A minibinder against an LTXXQ motif family protein

The surface covered by the binder was mostly helical, a stretch of aromatic and small aliphatic side chains bordered by lysines, arginines and glutamates. It belonged to an LTXXQ motif family protein from Tenacibaculum, and the binder was a miniprotein of 92 residues. All structures and binding changes described here were predicted by computation, and none was observed experimentally.

Target sequence: MKRIVLLTTLCLLTFKVNAQRGPGNPKIKAFKIAFITEKLNLNETEAAKFWPIYNKFEDTNLSLIQKEKKEIRKKVKEAGGIEKISDKEAETYLSKLQEVRKALYDNKIQFHNSLIEFLPAKKILLLEIAEHEFNRRLMERLKNRRMERRR

Starting binder: MPISLEEFFEDFLKLDIESDEPYVFFLKSGDRLTIVFGLGEESYVYSFDKKTGALETFVVTEDSVEFQEFKNVDLTEEDMEEIYEYIKKLIQ

A model of the two together, with the target as the first chain:
């Protein structure tokens, strides 16, 4: 009883994270972790290897999405929208977009290659299915909340 | 007292994810008991597998996720409920 409360308190006090650039809402990230943990039902050995690899993959993935946002979407908006950029500028932005899409794909392949060393292909496929379902349900609910907002 | 994963998905989406309001959820699925909670800009996942005695912990920030695993942890479902109740009191 008192030992468990003390342990819980110490865990909260001793968990210090170094500030590093990584996009993402912590609540959504924690929610996704809990969802994947329950869906994959990894054993102890699998979990110890999986989570560091997954978290690195996710950090890289989110950074690439942010790069697209900052270097393409924001730049087009700052120029005054699509009608204010030339076809030549649009070609440059399309090239940058293709670079980001390739990097996202390469990151995913590297991630799967790391996982196949210790996870059955069925669990890797289950992860992809779970990711898709999570994103679909999350986006559907966020879209509904925006339509319900007063503003 | 613990909720299912489906109930968790429904209840989590009721949160104002942009606020700093603290929160806590307690989930159960088979032999796995999970507490998800948030304090300020940090979120936490404590997931315990009763079958193996493994406790997985995550400290989640905007910038990072810190993962640790503790083996052979001697916890019961009642212990996890006590941790959940403690966190509930902490955030009130």
């Amino acid at each position: 009883m008192k030992r468990i409360v003390l342990l819980t308190t110490l865990c909260l006090l001793t968990f210090k994270v170094n500030a590093q650039r990584g996009p993402g809402n912590p609540k959504i990230k924690a929610f996704k972790i809990a969802f994947i943990t329950e869906k994959l039902n990894l054993n102890e050995t699998e979990a110890a290897k999986f989570w560091p690899i997954y978290n690195k993959f996710e950090d890289t993935n989110l950074s690439l999405i942010q790069k697209e946002k900052k270097e393409i979407r924001k730049k087009v908006k700052e120029a005054g929208g699509i009608e204010k950029i030339s076809d030549k500028e649009a070609e440059t932005y399309l090239s940058k977009l293709q670079e980001v899409r390739k990097a996202l794909y390469d990151n995913k392949i590297q991630f799967h290659n790391s996982l196949i060393e210790f996870l059955p292909a069925k669990k890797i496929l289950l992860l992809e299915i779970a990711e898709h379902e999570f994103n679909r349900r999350l986006m559907e609910r966020l879209k509904n909340r925006r339509m319900e907002r007063r503003r | 007292m613990p909720i299912s994963l489906e109930e968790f998905f429904e209840d989590f989406l009721k949160l104002d994810i942009e606020s700093d309001e603290p929160y806590v959820f307690f989930l159960k699925s088979g032999d796995r008991l999970t507490i998800v909670f948030g304090l300020g800009e940090e979120s936490y996942v404590y997931s315990f597998d009763k079958k193996t005695g493994a406790l997985e912990t995550f400290v989640v920030t905007e910038d990072s996720v810190e993962f640790q695993e503790f083996k052979n942890v001697d916890l019961t479902e009642e212990d996890m409920e006590e941790i959940y109740e403690y966190i509930k009191k902490l955030i009130q």

At the start, the binder's first helix laid Phe8, Phe9 and Phe12 around target Phe31, while its Glu6 and Glu10 paired with target Arg137. The following loop hydrogen-bonded through its backbone to target Asn25 and Lys27. The binder's sheet ran from target Pro26, across Ala30 and Ile33, to Glu44 and Trp51.

The E6K+Y23F+Y44L variant was predicted to bind far worse than the starting design and was dropped. No reliable bound arrangement emerged, so its contacts were unknown. A lysine in place of binder Glu6 would plausibly repel target Arg137, its former salt-bridge partner, but the three changes could not be separated.

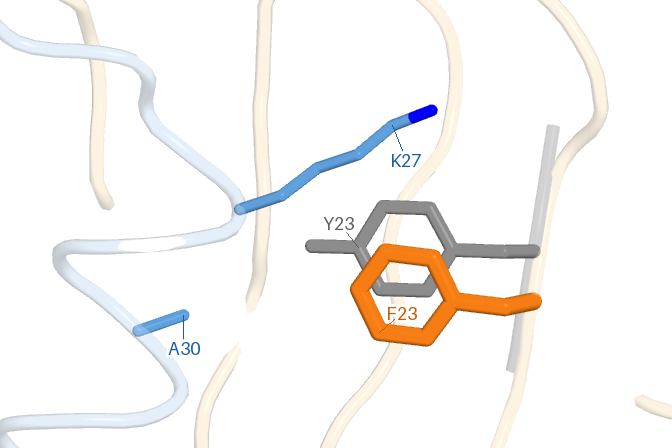
The Y23F change near target Lys27 and Ala30, with the old side chain in gray, the new one in orange and target residues in blue. Each close-up shows one of several predicted models, with close polar atoms joined by dashes; the text goes by what most predictions agree on, which may be fewer bonds.

When Y23F+E69K was tried, modelled binding dropped, and the starting design remained the running best. Binder Phe23 still lay against target Lys27, while binder Lys69 removed a like-charge pairing with target Glu44 and hydrogen-bonded to its backbone. These contacts looked favorable and did not explain the loss, although the binder also shifted on the target.

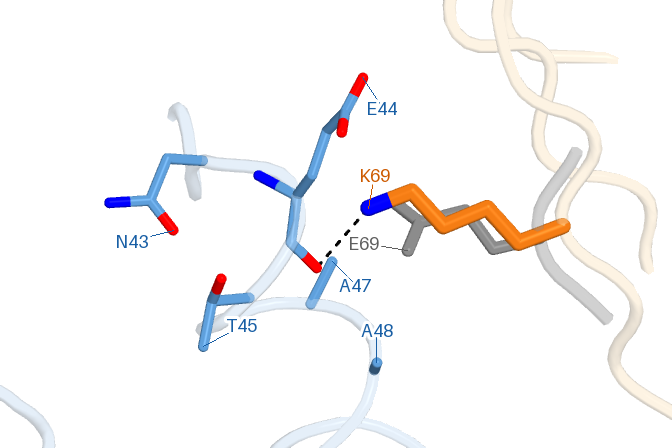
The E69K change near target Glu44, Ala47 and Ala48.

For A54L, predicted binding improved relative to the running best, and the change was kept. Binder Leu54, in the fourth strand, touched target Glu44 as the alanine had, and its longer side chain probably covered more of the glutamate's hydrocarbon stem. Elsewhere, binder Glu69 reached target Ala48, and binder Leu5 left target Lys39.

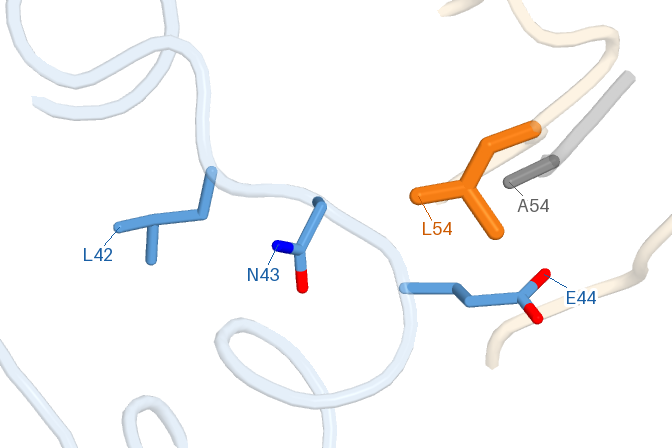
The A54L change near target Leu42, Asn43 and Glu44.

Bearing L27F, the binder was predicted to bind with about the same strength, and the change was not kept. Binder Leu27, in the first strand, had no lasting partner on the target, whereas the phenylalanine reached target Ala34. That gain may have been offset as binder Leu5 lost target Phe35 and binder Val45 lost target Ile33.

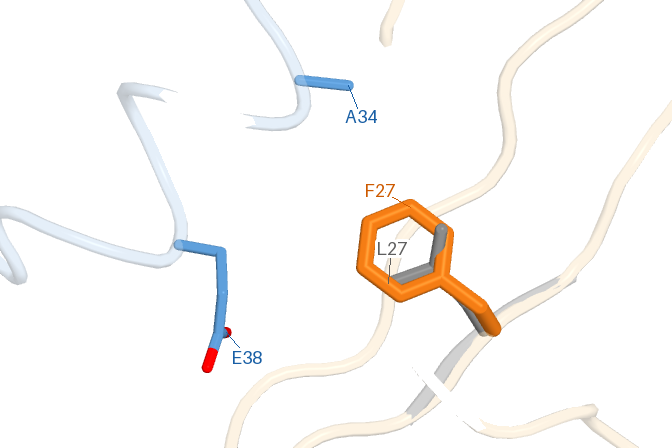
The L27F change near target Ala34 and Glu38.

With V60Y+D79L, the computed hold on the target was far looser, and the pair was discarded. The binder could not be placed with confidence. Its Val60 had nestled among target Pro26, Lys29 and Ala30, where a tyrosine may have been too large. Binder Asp79 had made no consistent target contact, but its replacement could have disturbed the binder's second helix.

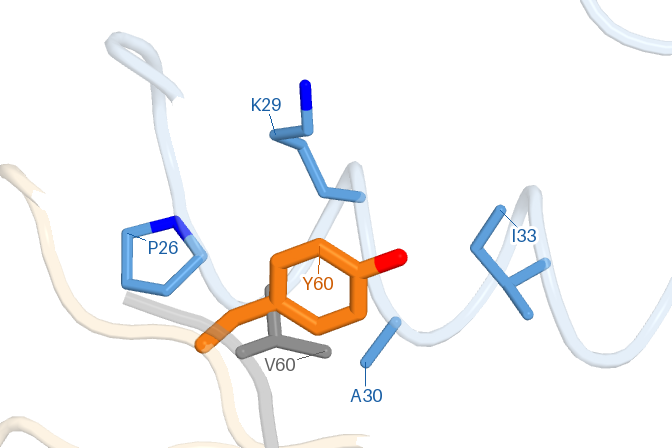
The V60Y change near target Pro26, Lys29, Ala30 and Ile33.

For the E62M variant, predicted affinity declined, so the glutamate stayed. Binder Glu62, in a loop, had made a backbone hydrogen bond to target Lys29. The methionine only grazed that lysine and nearby target residues such as Gly24 and Pro26. The lost bond, and perhaps the loss of a negative charge beside a lysine, offered a likely explanation.

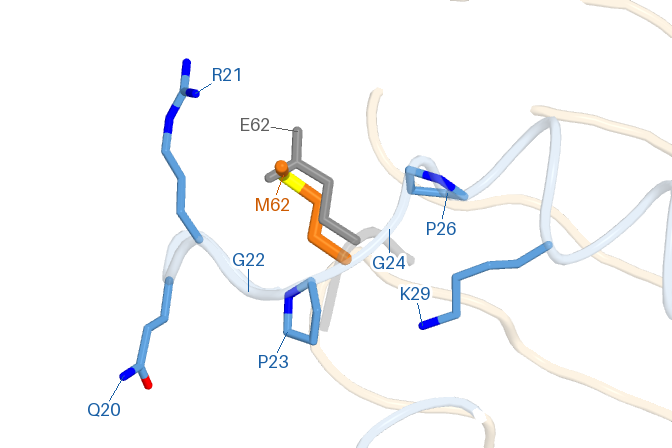
The E62M change near target Gln20 through Gly24, Pro26 and Lys29.

The F8A+L15M+E41D variant was predicted to bind better and became the running best. Binder Ala8 kept contact with target Phe31 but gave up target Ala34, and binder Phe25 now met the Phe31 ring too. Binder Met15 made a backbone hydrogen bond to target Arg145, which the leucine had only brushed in the previous running best, and binder Leu13 gained target Leu138. Binder position 41 remained marginal, beside target Pro26. Removing a bulky ring may have let the helix and sheet settle closer, although no single change could be credited.

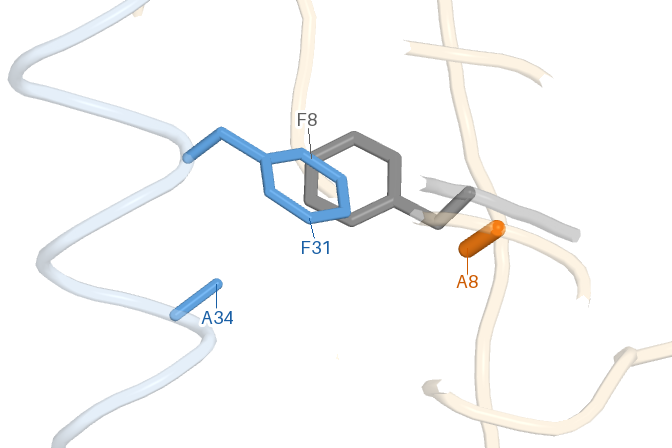
The F8A change near target Phe31 and Ala34.

When E42Q+V45F was tried, modelled binding fell sharply, and neither change was retained. Binder Gln42 kept the glutamate's contact with target Phe15. Binder Val45 had rested on target Ala30 and Ile33, whereas the phenylalanine lay farther along that helix, on Ile33, Ala34 and Thr37. Binder Val36 also lost target Ala30, suggesting that the ring wedged apart two closely fitted surfaces.

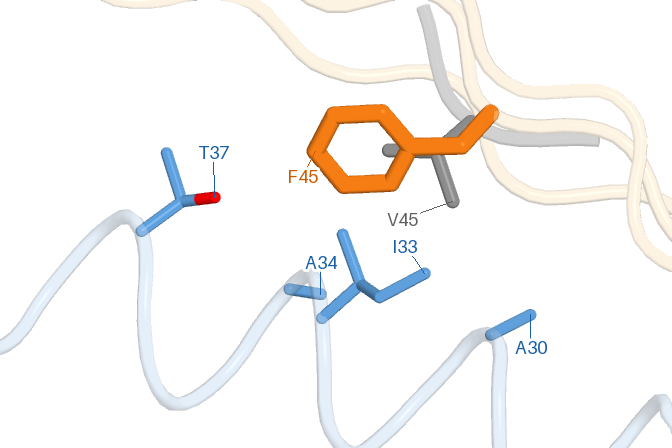
The V45F change near target Ala30, Ile33, Ala34 and Thr37.

For D41E+E42N, predicted binding was essentially unchanged, and the running best stood. Binder Glu41 stayed peripheral, and binder Asn42 traded target Phe15 for glancing contacts with Thr14 and Lys16. Binder Glu62 gained contacts around target Gly22. This tolerance at binder position 42 pointed toward V45F as the cause of the preceding loss, without proving it.

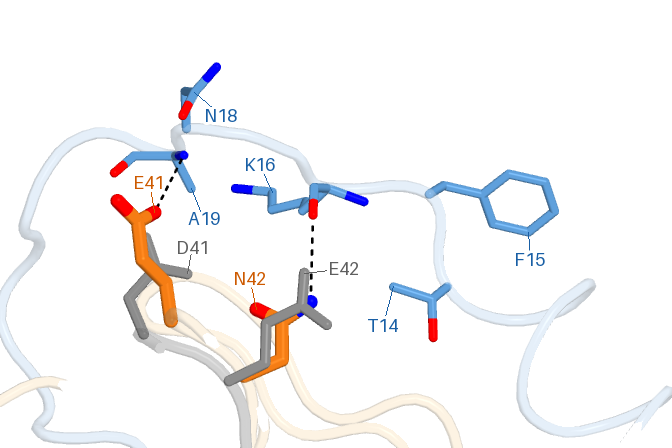
The D41E+E42N changes near target Thr14, Phe15, Lys16 and Ala19.

Bearing K71P, the binder had much the same predicted binding strength, and the lysine was retained. Binder Pro71 still touched target Glu44 but could not form the lysine's salt bridge, while binder Arg32 gained a hydrogen bond to target Asn41. Either the two effects balanced or, as is common for charge pairs exposed to water, the bridge contributed little.

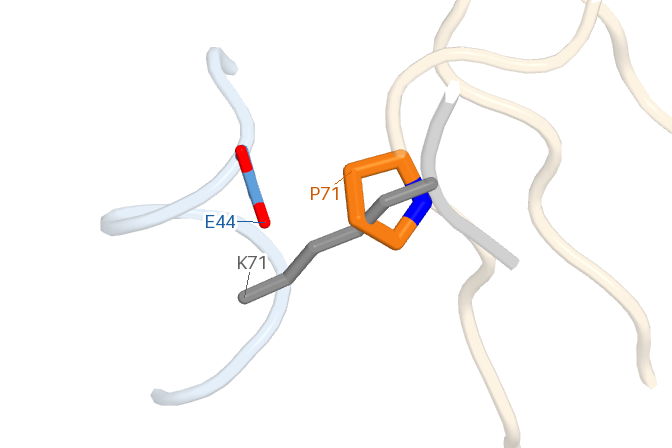
The K71P change near target Glu44.

With V65Y+F67Q, the modelled hold was looser, and the pair was set aside. Binder Tyr65 kept the valine's contacts with target Ile33 and Asn55, reached target Trp51 and hydrogen-bonded with Asn55. Binder Gln67 still touched the tryptophan, but with a polar amide in place of an aromatic ring. The new hydrogen bonds may not have repaid the poorer nonpolar cover, or the tyrosine may itself have been too bulky.

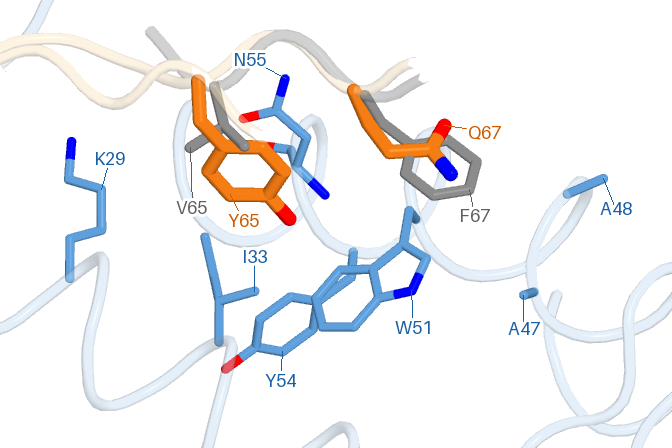
The V65Y+F67Q changes near target Ile33, Trp51 and Asn55.

For the E66I+F67L variant, computed affinity declined, and the running best was unaltered. Binder Glu66 had lacked a stable target contact, and the isoleucine only skimmed target Phe15. Binder Leu67 remained against target Trp51. Together with the preceding variant, this suggested that the tryptophan preferred a broad aromatic partner, though neither variant changed binder position 67 alone.

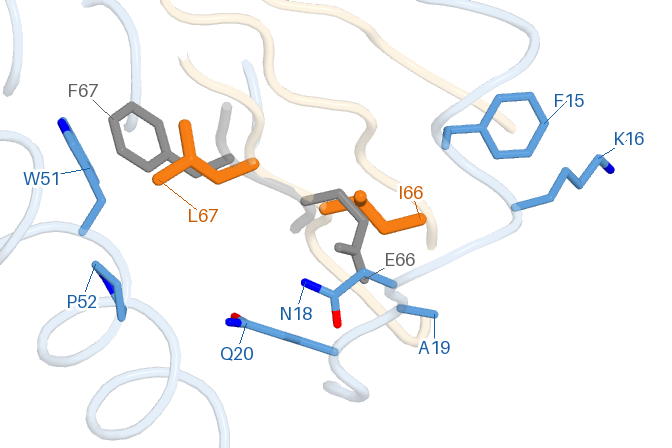
The E66I+F67L changes near target Phe15, Trp51 and Pro52.

The D16Y+V65I variant was predicted to bind far worse and was dropped. Binder Asp16 had formed a salt bridge with target Arg149, whereas the tyrosine lay against target Asn25 and Ile28. Binder Ile65 kept the valine's partners, adding target Lys29 and a backbone hydrogen bond to target Asn55. The binder shifted, however, and its Leu13, Ile17 and Glu21 lost backbone hydrogen bonds to target Arg141, Asn25 and Lys27, respectively. Disruption of that network probably outweighed the added contacts.

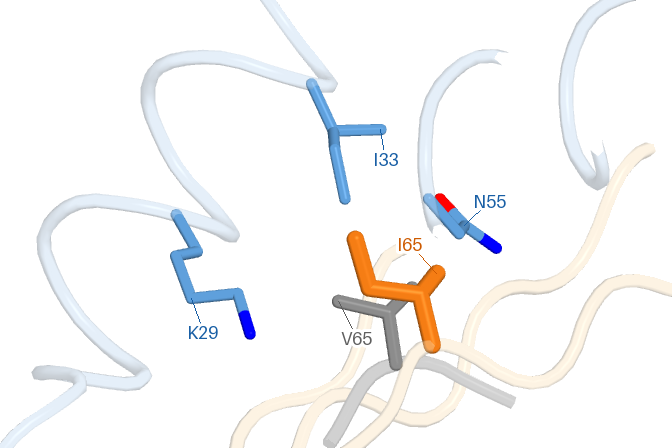
The V65I change near target Lys29, Ile33 and Asn55.

When F67Y+E69L was tried, modelled binding rose, and both changes were carried forward. Binder Tyr67 preserved an aromatic ring against target Trp51, which also gained a hydrogen bond with binder Glu56. Binder Leu69 kept the contact with target Ala48 while removing a negative charge near target Glu44. A nonpolar side chain plausibly suited the alanine better and relieved repulsion, but the share owed to each change was unresolved.

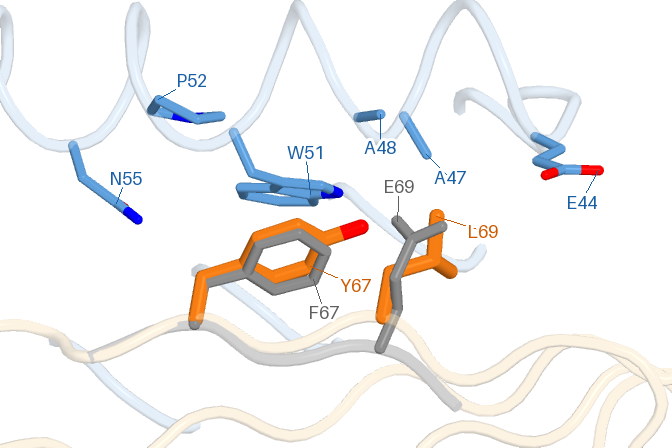
The F67Y+E69L changes near target Glu44, Ala48 and Trp51.

Bearing L27F on this new background, the binder was predicted to bind about as strongly as the running best, and the leucine stayed. Binder Leu27 had scarcely reached target Glu38, and the ring now met target Phe31. As before, binder Val45 lost target Ile33, so the larger residue appeared to exchange one contact for another.

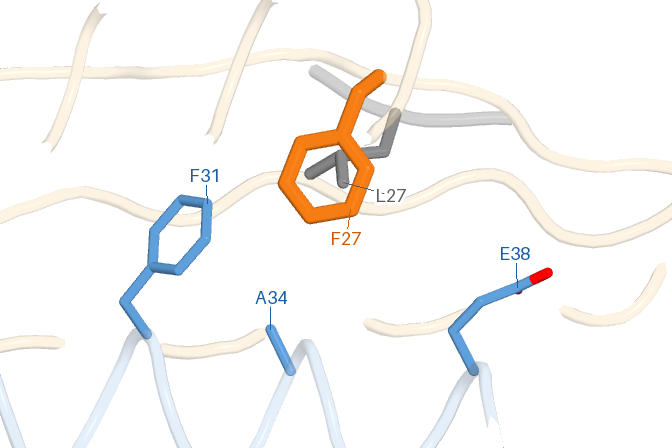
The L27F change near target Phe31, Ala34 and Glu38.

With I17L, the computed hold was neither appreciably tighter nor looser, and the change was not adopted. Binder Leu17 reproduced the isoleucine's backbone hydrogen bond to target Asn25 and its contact with target Ile28, so either isomer seemed to serve. Binder Asp16 lost a salt bridge to target Arg145, and binder Leu69 left target Ala48, without evident cost.

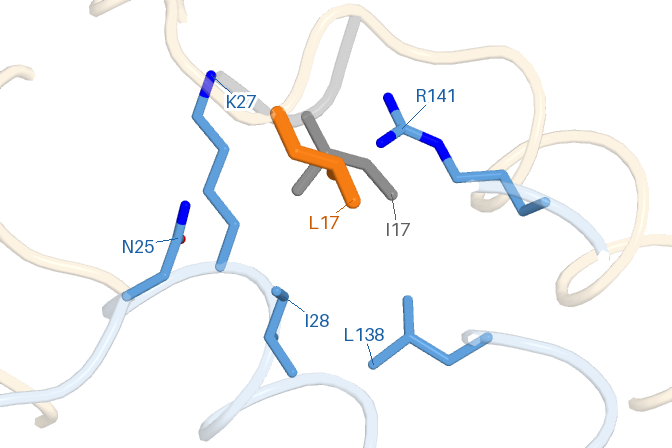
The I17L change near target Asn25, Lys27 and Ile28.

For M15V+F58M, predicted binding weakened greatly relative to the running best, and the variant was rejected. Binder Val15 made a backbone hydrogen bond to target Arg141, which the methionine had hardly touched, and binder Met58 kept the phenylalanine's partners, target Ile33 and Trp51. Binder Leu13 lost target Arg137, and binder Val45 lost target Ala34. A flexible methionine may have filled the ring's space poorly, but the contacts did not fully explain so large a loss.

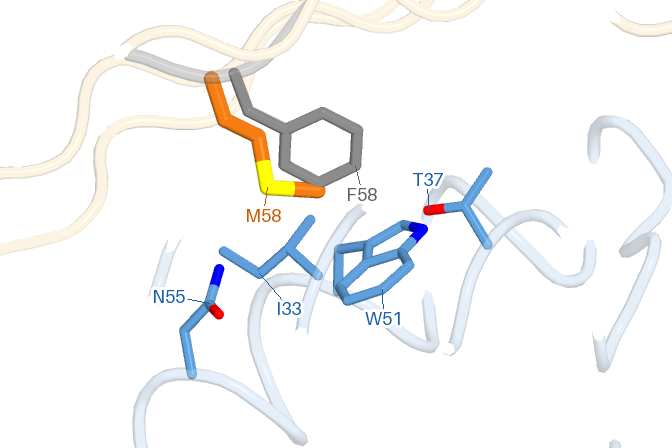
The F58M change near target Ile33, Thr37, Trp51 and Asn55.

For the E6Q+Y23D+V65M variant, predicted affinity declined steeply, and none of the changes was kept. Binder Gln6 reduced the salt bridge with target Arg137 to a hydrogen bond. Binder Asp23, despite its complementary charge, failed to engage target Lys27, against which the tyrosine had lain. Binder Met65 stayed beside target Asn55 but left Ile33 for Trp51, and binder Thr61 and Glu62 lost their backbone hydrogen bonds to target Lys29. Any of these losses could have contributed.

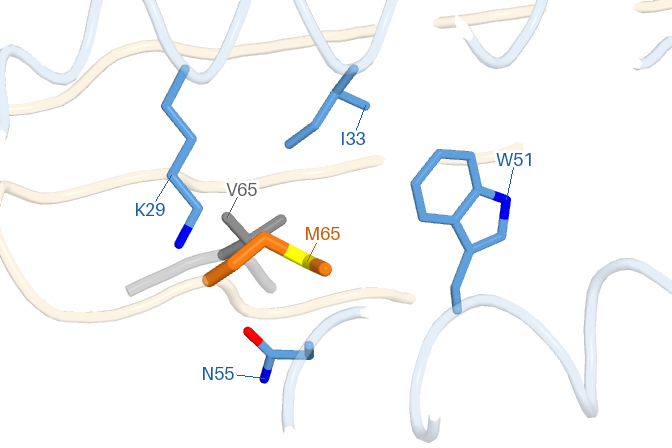
The V65M change near target Lys29, Ile33, Trp51 and Asn55.

The best design overall carried F8A+L15M+E41D+A54L+F67Y+E69L. It was predicted to bind far better than the starting design, with a confidently modelled interface.

Final binder: MPISLEEAFEDFLKMDIESDEPYVFFLKSGDRLTIVFGLGDESYVYSFDKKTGLLETFVVTEDSVEYQLFKNVDLTEEDMEEIYEYIKKLIQ

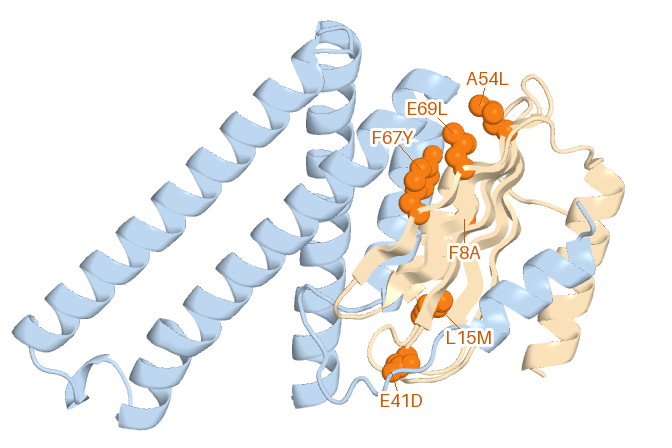
The final complex, with the target in pale blue, the binder in pale orange and side chains that differ from the start as orange spheres.

The predictions favored a binder that surrounded target Phe31 with nonpolar groups, supplied by binder Phe9, Phe12 and Phe25, with alanine sufficient at position 8. Acidic side chains at binder positions 6, 10, 16 and 18 matched target Arg137, Arg145 and Arg149. A ring at binder position 23 covered target Lys27, and backbone hydrogen bonds secured target Asn25, Lys27 and Lys29. Along the sheet, the favored binder had compact valines at 45, 60 and 65 facing the target helix from Pro26 to Ala34, aromatic rings at 58 and 67 against target Trp51, and leucines at 54 and 69 beside target Glu44 and Ala48.

The features to avoid, inferred mostly from combined changes, were extra bulk at those valines, loss of the rings beside target Trp51, and replacement of binder Glu6, Asp16 or Glu62. Binder positions 17, 27 and 71 tolerated the changes tried but offered no predicted gain. Added contacts brought no predicted benefit when they came at the expense of the sheet's close fit or the loops' network of backbone hydrogen bonds.